The site on this endoribonuclease L-PSP from Alphaproteobacteria posed a problem of mixed chemistry. Small hydrophobic side chains on its helices lay beside charged residues and exposed loop backbone, so an antibody Fv had to cover a greasy patch without burying polar groups unpaired. Every structure and outcome here was computed, and none was measured in an assay.

Target: MTAPPLSASRCADSLVFTSGQLARGDDGEIVPGGIEAQAERALANLVRVLASEGCTPRDVVKVTAWLTDARHGAAFNAAYVRVFGDPYPARSTVVSALLAPDALVEVEAVAKRP

Starting Fv: VH: QVQLVQSGAEVKKPGASVKVSCKAFGYTDTHHFIHWVRQAPGQGLEWVGWILPLFGITNYAQKFQGRVTMTRDTSISTAYMELSRLRSDDTAVYYCARQEKDEDGVRYLDYWGQGTMVTVSS VL: DIQMTQSPSSVSASVGDRVTIACRASQSISKSLNWYQQRPGKAPQLLIYAASTLQSGVPSRFSGSGSGTDFTLTINSLQPEDFATYYCQQSYSVNYTFGGGTKLEIK

Numbering is sequential along each chain. Binder residues are marked VH or VL, and all others belong to the target. Initially, VH Leu54, VH Phe55 and VH Ile57 gathered around target Val47, while VH Asp29 and VH Lys101 formed salt bridges with Arg58 and Asp59, respectively. Each candidate was made from, and compared with, the best design so far, called the incumbent.

## Candidate 1: VH 105, 106 and 107

Histidine in place of VH Gly105, threonine in place of VH Val106 and lysine in place of VH Arg107 were together favored by the calculation. Where the glycine had only grazed Pro114, histidine lay against Asp59, Lys112 and Arg113, hydrogen bonding to Asp59 and the Lys112 backbone. The lysine traded arginine's bond to the Gly54 backbone for a salt bridge with Asp59, which VH Lys101 gave up. Threonine stayed peripheral. Fuller engagement by CDR-H3 probably helped, though no substitution was isolated. All three were carried forward.

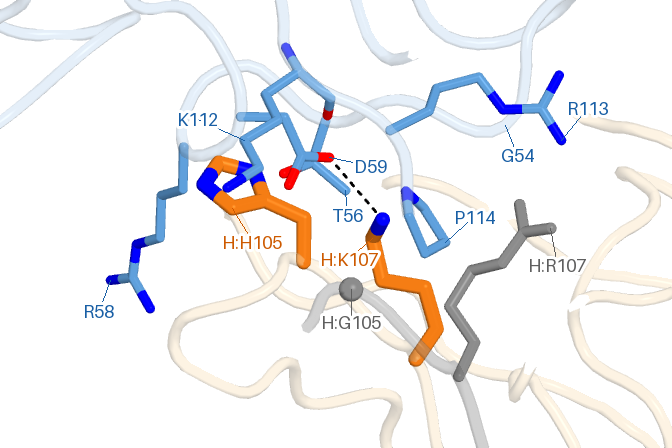
Histidine at VH 105 and lysine at VH 107 near target Gly54, Asp59 and Lys112, with old side chains gray, new ones orange and target residues blue. Dashes in these pictures mark polar contacts in a single prediction; the discussion ignores those that don't recur across predictions.

## Candidate 2: VH 32 and 55, VL 32

Glycine in place of VH His32, leucine in place of VH Phe55 and glutamine in place of VL Ser32 were strongly disfavored, and the complex could not be placed reliably. The histidine had hydrogen bonded to Arg58, and the phenylalanine had covered Leu43, Ala44, Val47 and Val83. Losing either could have mattered.

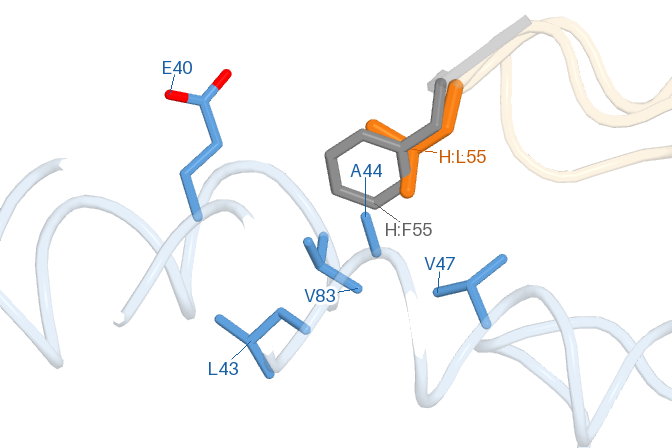
Leucine in place of VH Phe55 beside target Leu43, Val47 and Val83.

## Candidate 3: VH 50 and 55

With lysine in place of VH Trp50 and tryptophan in place of VH Phe55, the design was heavily disfavored. No dependable pose emerged. Lysine brought charge to where a ring had rested on Ala51, and the new tryptophan may have been too bulky for the patch around Val47.

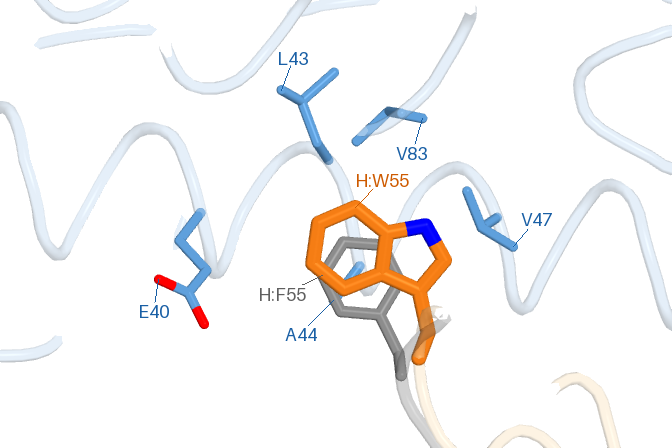
Tryptophan in place of VH Phe55, overlaid on the incumbent's pose near target Ala44 and Val47.

## Candidate 4: VH 52 and 55, VL 94

Valine in place of VH Leu52, arginine in place of VH Phe55 and isoleucine in place of VL Val94 were strongly disfavored by the calculation, leaving the pose uncertain. The leucine had skimmed Val47 and Pro57, and VL Val94 had lain along Ser52 to Gly54. Those two changes were conservative, making arginine on a hydrophobic patch the likeliest cause.

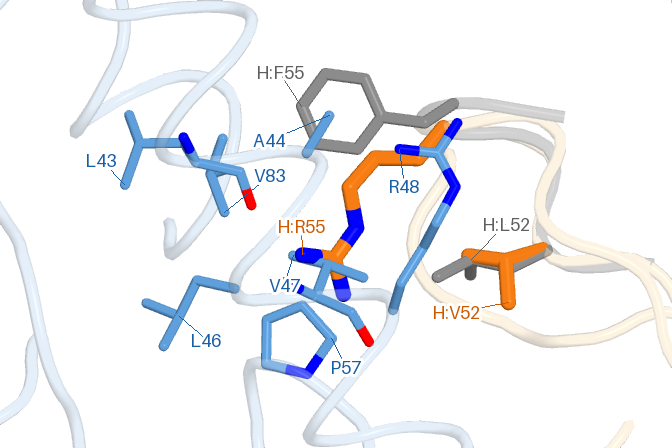
Arginine at VH 55 and valine at VH 52, overlaid on the incumbent's pose near target Val47, Pro57 and Val83.

## Candidate 5: VH 105 and 106

Threonine in place of VH His105 and glycine in place of VH Thr106 were neither favored nor disfavored. The new threonine held no lasting contact, and glycine still brushed Pro114. The contacts did not explain why losing the histidine's hydrogen bonds was tolerated. The incumbent stayed.

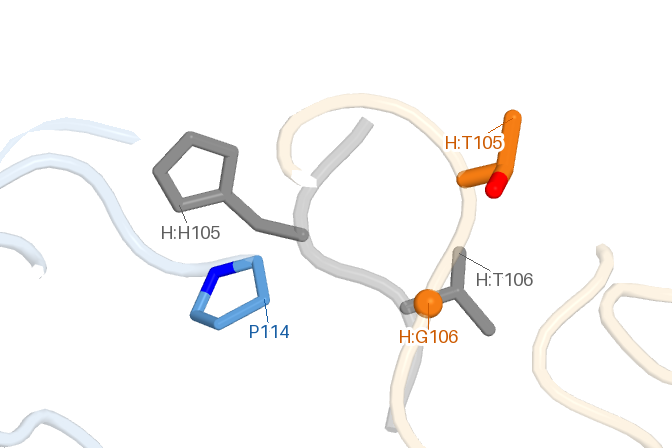
Threonine at VH 105 and glycine at VH 106 near target Pro114, with the incumbent overlaid on the new pose.

## Candidate 6: VH 31, VL 94

Glutamine in place of VH His31 and asparagine in place of VL Val94 were disfavored by a wide margin. Histidine had bonded to the backbone of Arg82 and Val83, whereas glutamine bonded to Thr56 and the Arg58 backbone. Asparagine exchanged valine's packing for a bond to the Ser52 backbone. The new polar contacts apparently did not repay those lost.

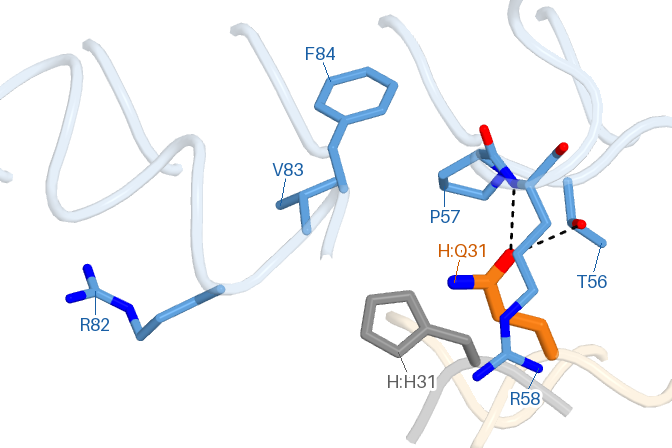
Glutamine in place of VH His31 among target Thr56, Arg58 and Val83.

## Candidate 7: VH 105 and 107

Leucine in place of VH His105 and tyrosine in place of VH Lys107 were disfavored. Leucine kept only a glancing contact with Pro114. Tyrosine hydrogen bonded to Asp59 and the Gly54 backbone, and the Asp59 salt bridge passed back to VH Lys101. VH His32 also lost its bond to Arg58, so the cost may have been spread over several positions.

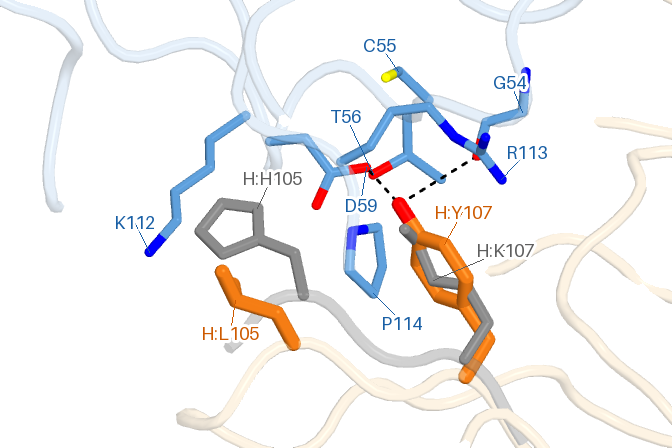
Leucine at VH 105 and tyrosine at VH 107 near target Gly54, Asp59 and Pro114.

## Candidate 8: VH 101, 104 and 105

Tryptophan in place of both VH Lys101 and VH Asp104, with lysine in place of VH His105, was sharply disfavored. The modelled complex was unreliable. The large rings may have crowded CDR-H3, and the new lysine may have been repelled by target Lys112 and Arg113, where histidine had sat.

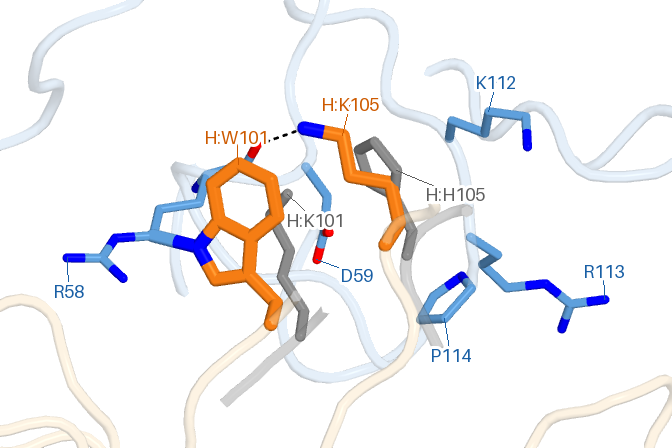
Tryptophan at VH 101 and lysine at VH 105 near target Arg58, Asp59 and Lys112.

## Candidate 9: VH 31, 54 and 105

Arginine in place of both VH His31 and VH His105, plus isoleucine in place of VH Leu54, was strongly disfavored. VH Arg31 reached Phe84, and isoleucine preserved the contact with Val83. VH Arg105 paired with Asp59, but VH Lys107 lost its own salt bridge there, suggesting that the two cations competed for one carboxylate.

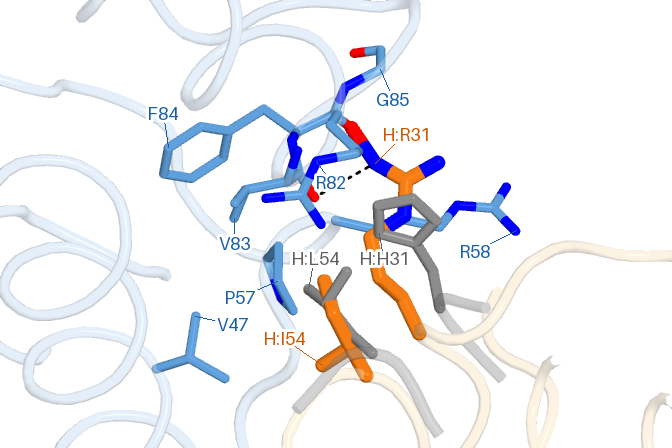
Arginine at VH 31 and isoleucine at VH 54 near target Pro57, Val83 and Phe84.

## Candidate 10: VH 54 and 99

Glutamine in place of VH Leu54 and tyrosine in place of VH Gln99 left the design heavily disfavored, without a trustworthy pose. The first made a hydrophobic contact with Val83 polar, and the second added bulk at a position just within reach of Thr56. Either might have upset the fit.

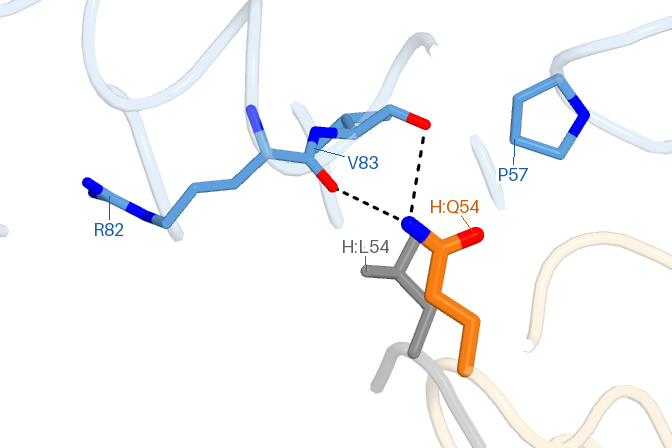
Glutamine in place of VH Leu54 beside target Pro57, Arg82 and Val83.

## Candidate 11: VH 54 and 57

Tyrosine in place of VH Leu54 and aspartate in place of VH Ile57 were strongly disfavored, and no clear arrangement was found. Isoleucine had rested on Val47 and Arg48. Although aspartate can pair with arginine, stripping water from it beside a valine is costly, and tyrosine may also have crowded Val83.

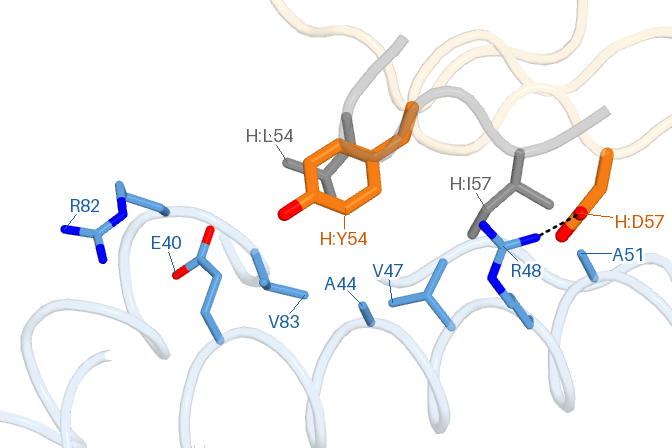
Tyrosine at VH 54 and aspartate at VH 57 near target Val47, Arg48 and Val83.

## Candidate 12: VH 55, VL 32

Tyrosine in place of VH Phe55 and glycine in place of VL Ser32 were greatly disfavored by the calculation, with the pose unresolved. Since the serine had scarcely met Pro114, an unpaired hydroxyl on the hydrophobic patch was a plausible cause, though glycine could also have loosened CDR-L1.

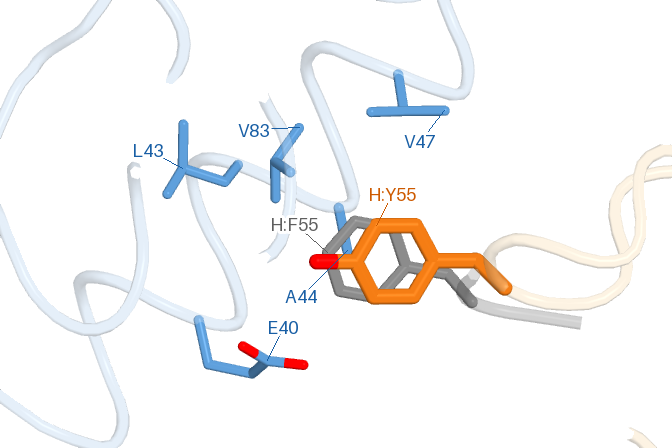
Tyrosine in place of VH Phe55 beside target Leu43, Val47 and Val83.

## Candidate 13: VH 31 and 104, VL 92

Serine in place of VH His31, asparagine in place of VH Asp104 and aspartate in place of VL Tyr92 were strongly disfavored. Serine touched only Arg58, forfeiting the bonds to the Arg82 and Val83 backbone, and VL 92 lost its backbone hydrogen bond to Arg113. Asparagine remained marginal, so those two losses probably mattered more.

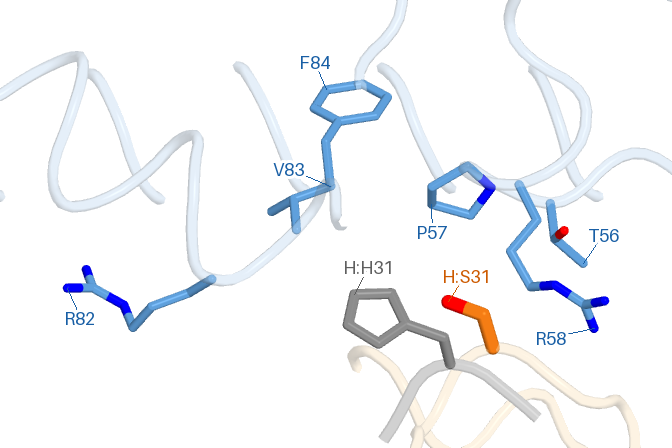
Serine in place of VH His31 near target Arg58, Arg82 and Val83.

## Candidate 14: VH 31 and 105

Arginine in place of both VH His31 and VH His105 was disfavored by a large margin, and gave no pose firm enough to interpret. The pair was thus damaging even without the isoleucine of candidate 9, although this did not show which arginine was responsible.

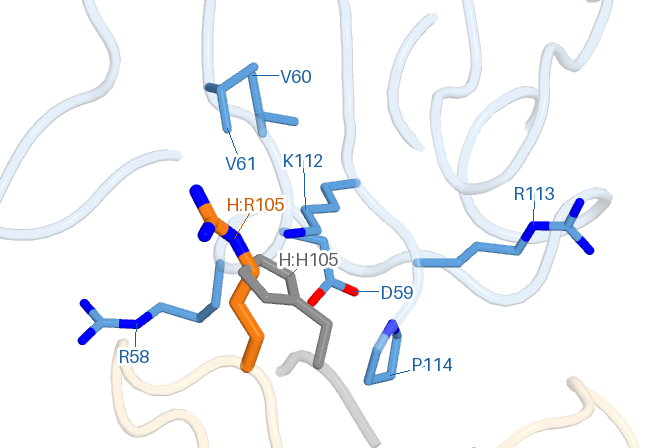
Arginine in place of VH His105 near target Asp59, Lys112 and Arg113.

## Candidate 15: VH 110, VL 32

Leucine in place of VH Asp110 and asparagine in place of VL Ser32 were favored. Asparagine settled against Pro114, which the shorter serine had only brushed. Neither residue at VH 110 held a stable target contact, so any effect there was presumably indirect. VH Phe33 also reached Gly54, and VH Lys101 regained its Asp59 salt bridge, while some packing on Val83 was lost. Both substitutions joined the incumbent.

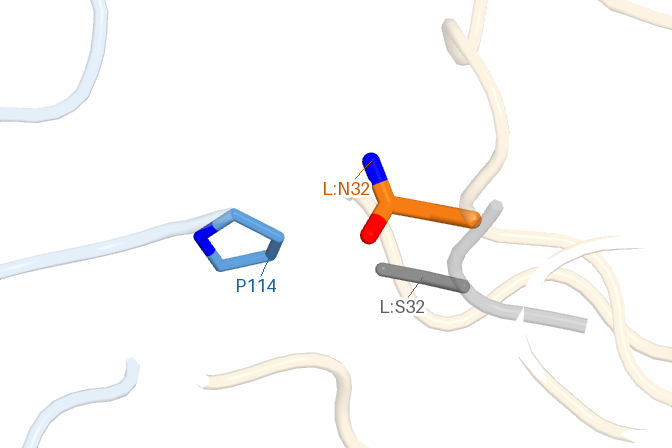
Asparagine in place of VL Ser32 beside target Pro114.

## Candidate 16: VH 29 and 105

Asparagine in place of VH Asp29 and glutamine in place of VH His105 were disfavored by the calculation. The neutral asparagine lost the salt bridge to Arg58, and glutamine lay against Arg113 and Pro114 without histidine's hydrogen bonds. Because candidate 5 had tolerated losing those bonds, the missing salt bridge seemed the likelier cause.

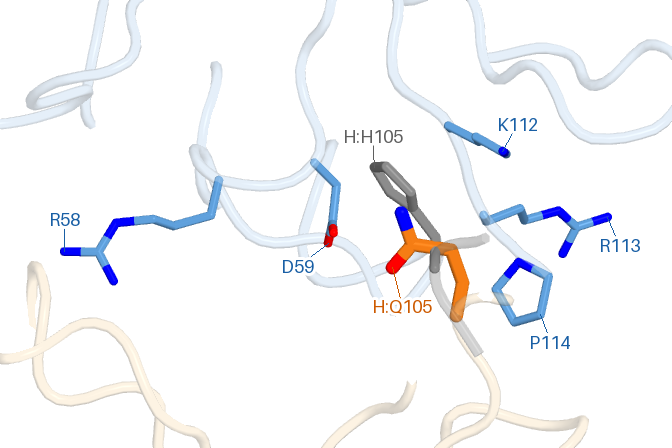
Glutamine in place of VH His105 near target Asp59, Arg113 and Pro114.

## Candidate 17: VH 31 and 104

Arginine in place of VH His31 and glutamate in place of VH Asp104 were favored, and both were kept. Histidine had bonded to the Val83 backbone. Arginine instead lay against Phe84 and bonded to its backbone, retained contact with Pro57 and Arg58, and bonded through its own backbone to Thr56. This may have outweighed the nearby positive charge of Arg58. Glutamate remained at the fringe, near Lys112 and Pro114. In hindsight, VH Arg105 was the more probable problem in candidates 9 and 14, though help from the glutamate could not be excluded.

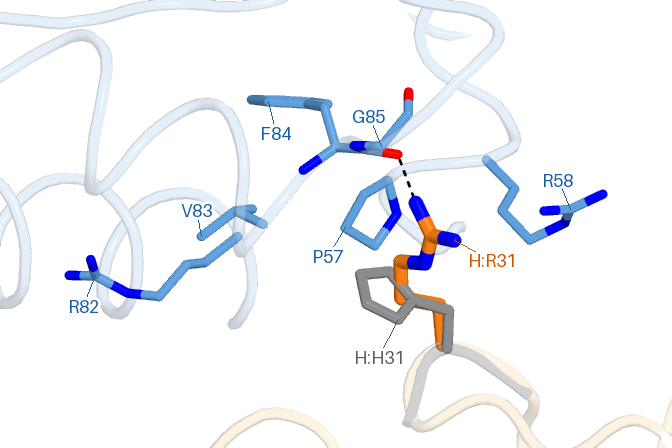
Arginine in place of VH His31 among target Pro57, Arg58 and Phe84.

## What the predictions favored

Candidate 17 was the best overall, strongly favored over the start and with a confidently predicted interface.

Final Fv: VH: QVQLVQSGAEVKKPGASVKVSCKAFGYTDTRHFIHWVRQAPGQGLEWVGWILPLFGITNYAQKFQGRVTMTRDTSISTAYMELSRLRSDDTAVYYCARQEKDEEHTKYLLYWGQGTMVTVSS VL: DIQMTQSPSSVSASVGDRVTIACRASQSISKNLNWYQQRPGKAPQLLIYAASTLQSGVPSRFSGSGSGTDFTLTINSLQPEDFATYYCQQSYSVNYTFGGGTKLEIK

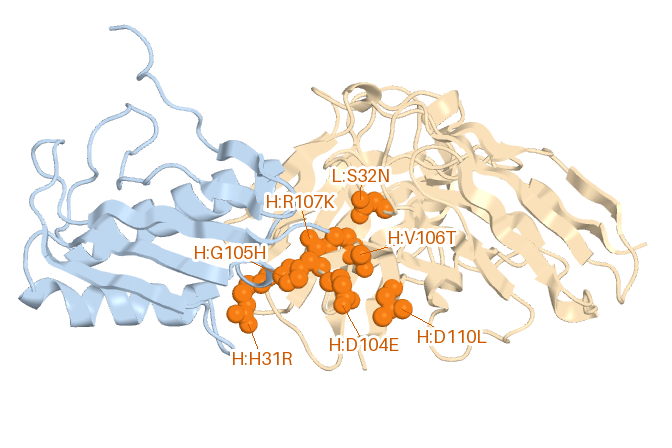
The whole final complex, with the target pale blue, the binder pale orange and side chains that differ from the start as orange spheres.

The predictions favored hydrophobic cover for the target helices: VH Leu54, VH Phe55 and VH Ile57 around Val47 and Val83, with VH Phe33 and VH Trp50 on Ala51. Every candidate that altered CDR-H2 was strongly disfavored, although each carried more than one substitution.

Around that core, they favored an acid at VH 29 for Arg58, lysine at VH 107 for Asp59, and a residue at VH 31 able to bond to the backbone around Val83 and Phe84, either histidine or, alongside VH Glu104, arginine. Histidine suited VH 105, though threonine was tolerated with a neighboring glycine. At the edge, the favored design had VL Asn32 on Pro114, introduced together with VH Leu110, and retained VL Tyr92 and VL Val94.

The changes to avoid, by these predictions, were added charge, polarity or bulk in the CDR-H2 cluster, any of the tested replacements for VH Phe55, neutralizing VH Asp29, and lysine or arginine at VH 105 beside the target's basic C-terminal residues.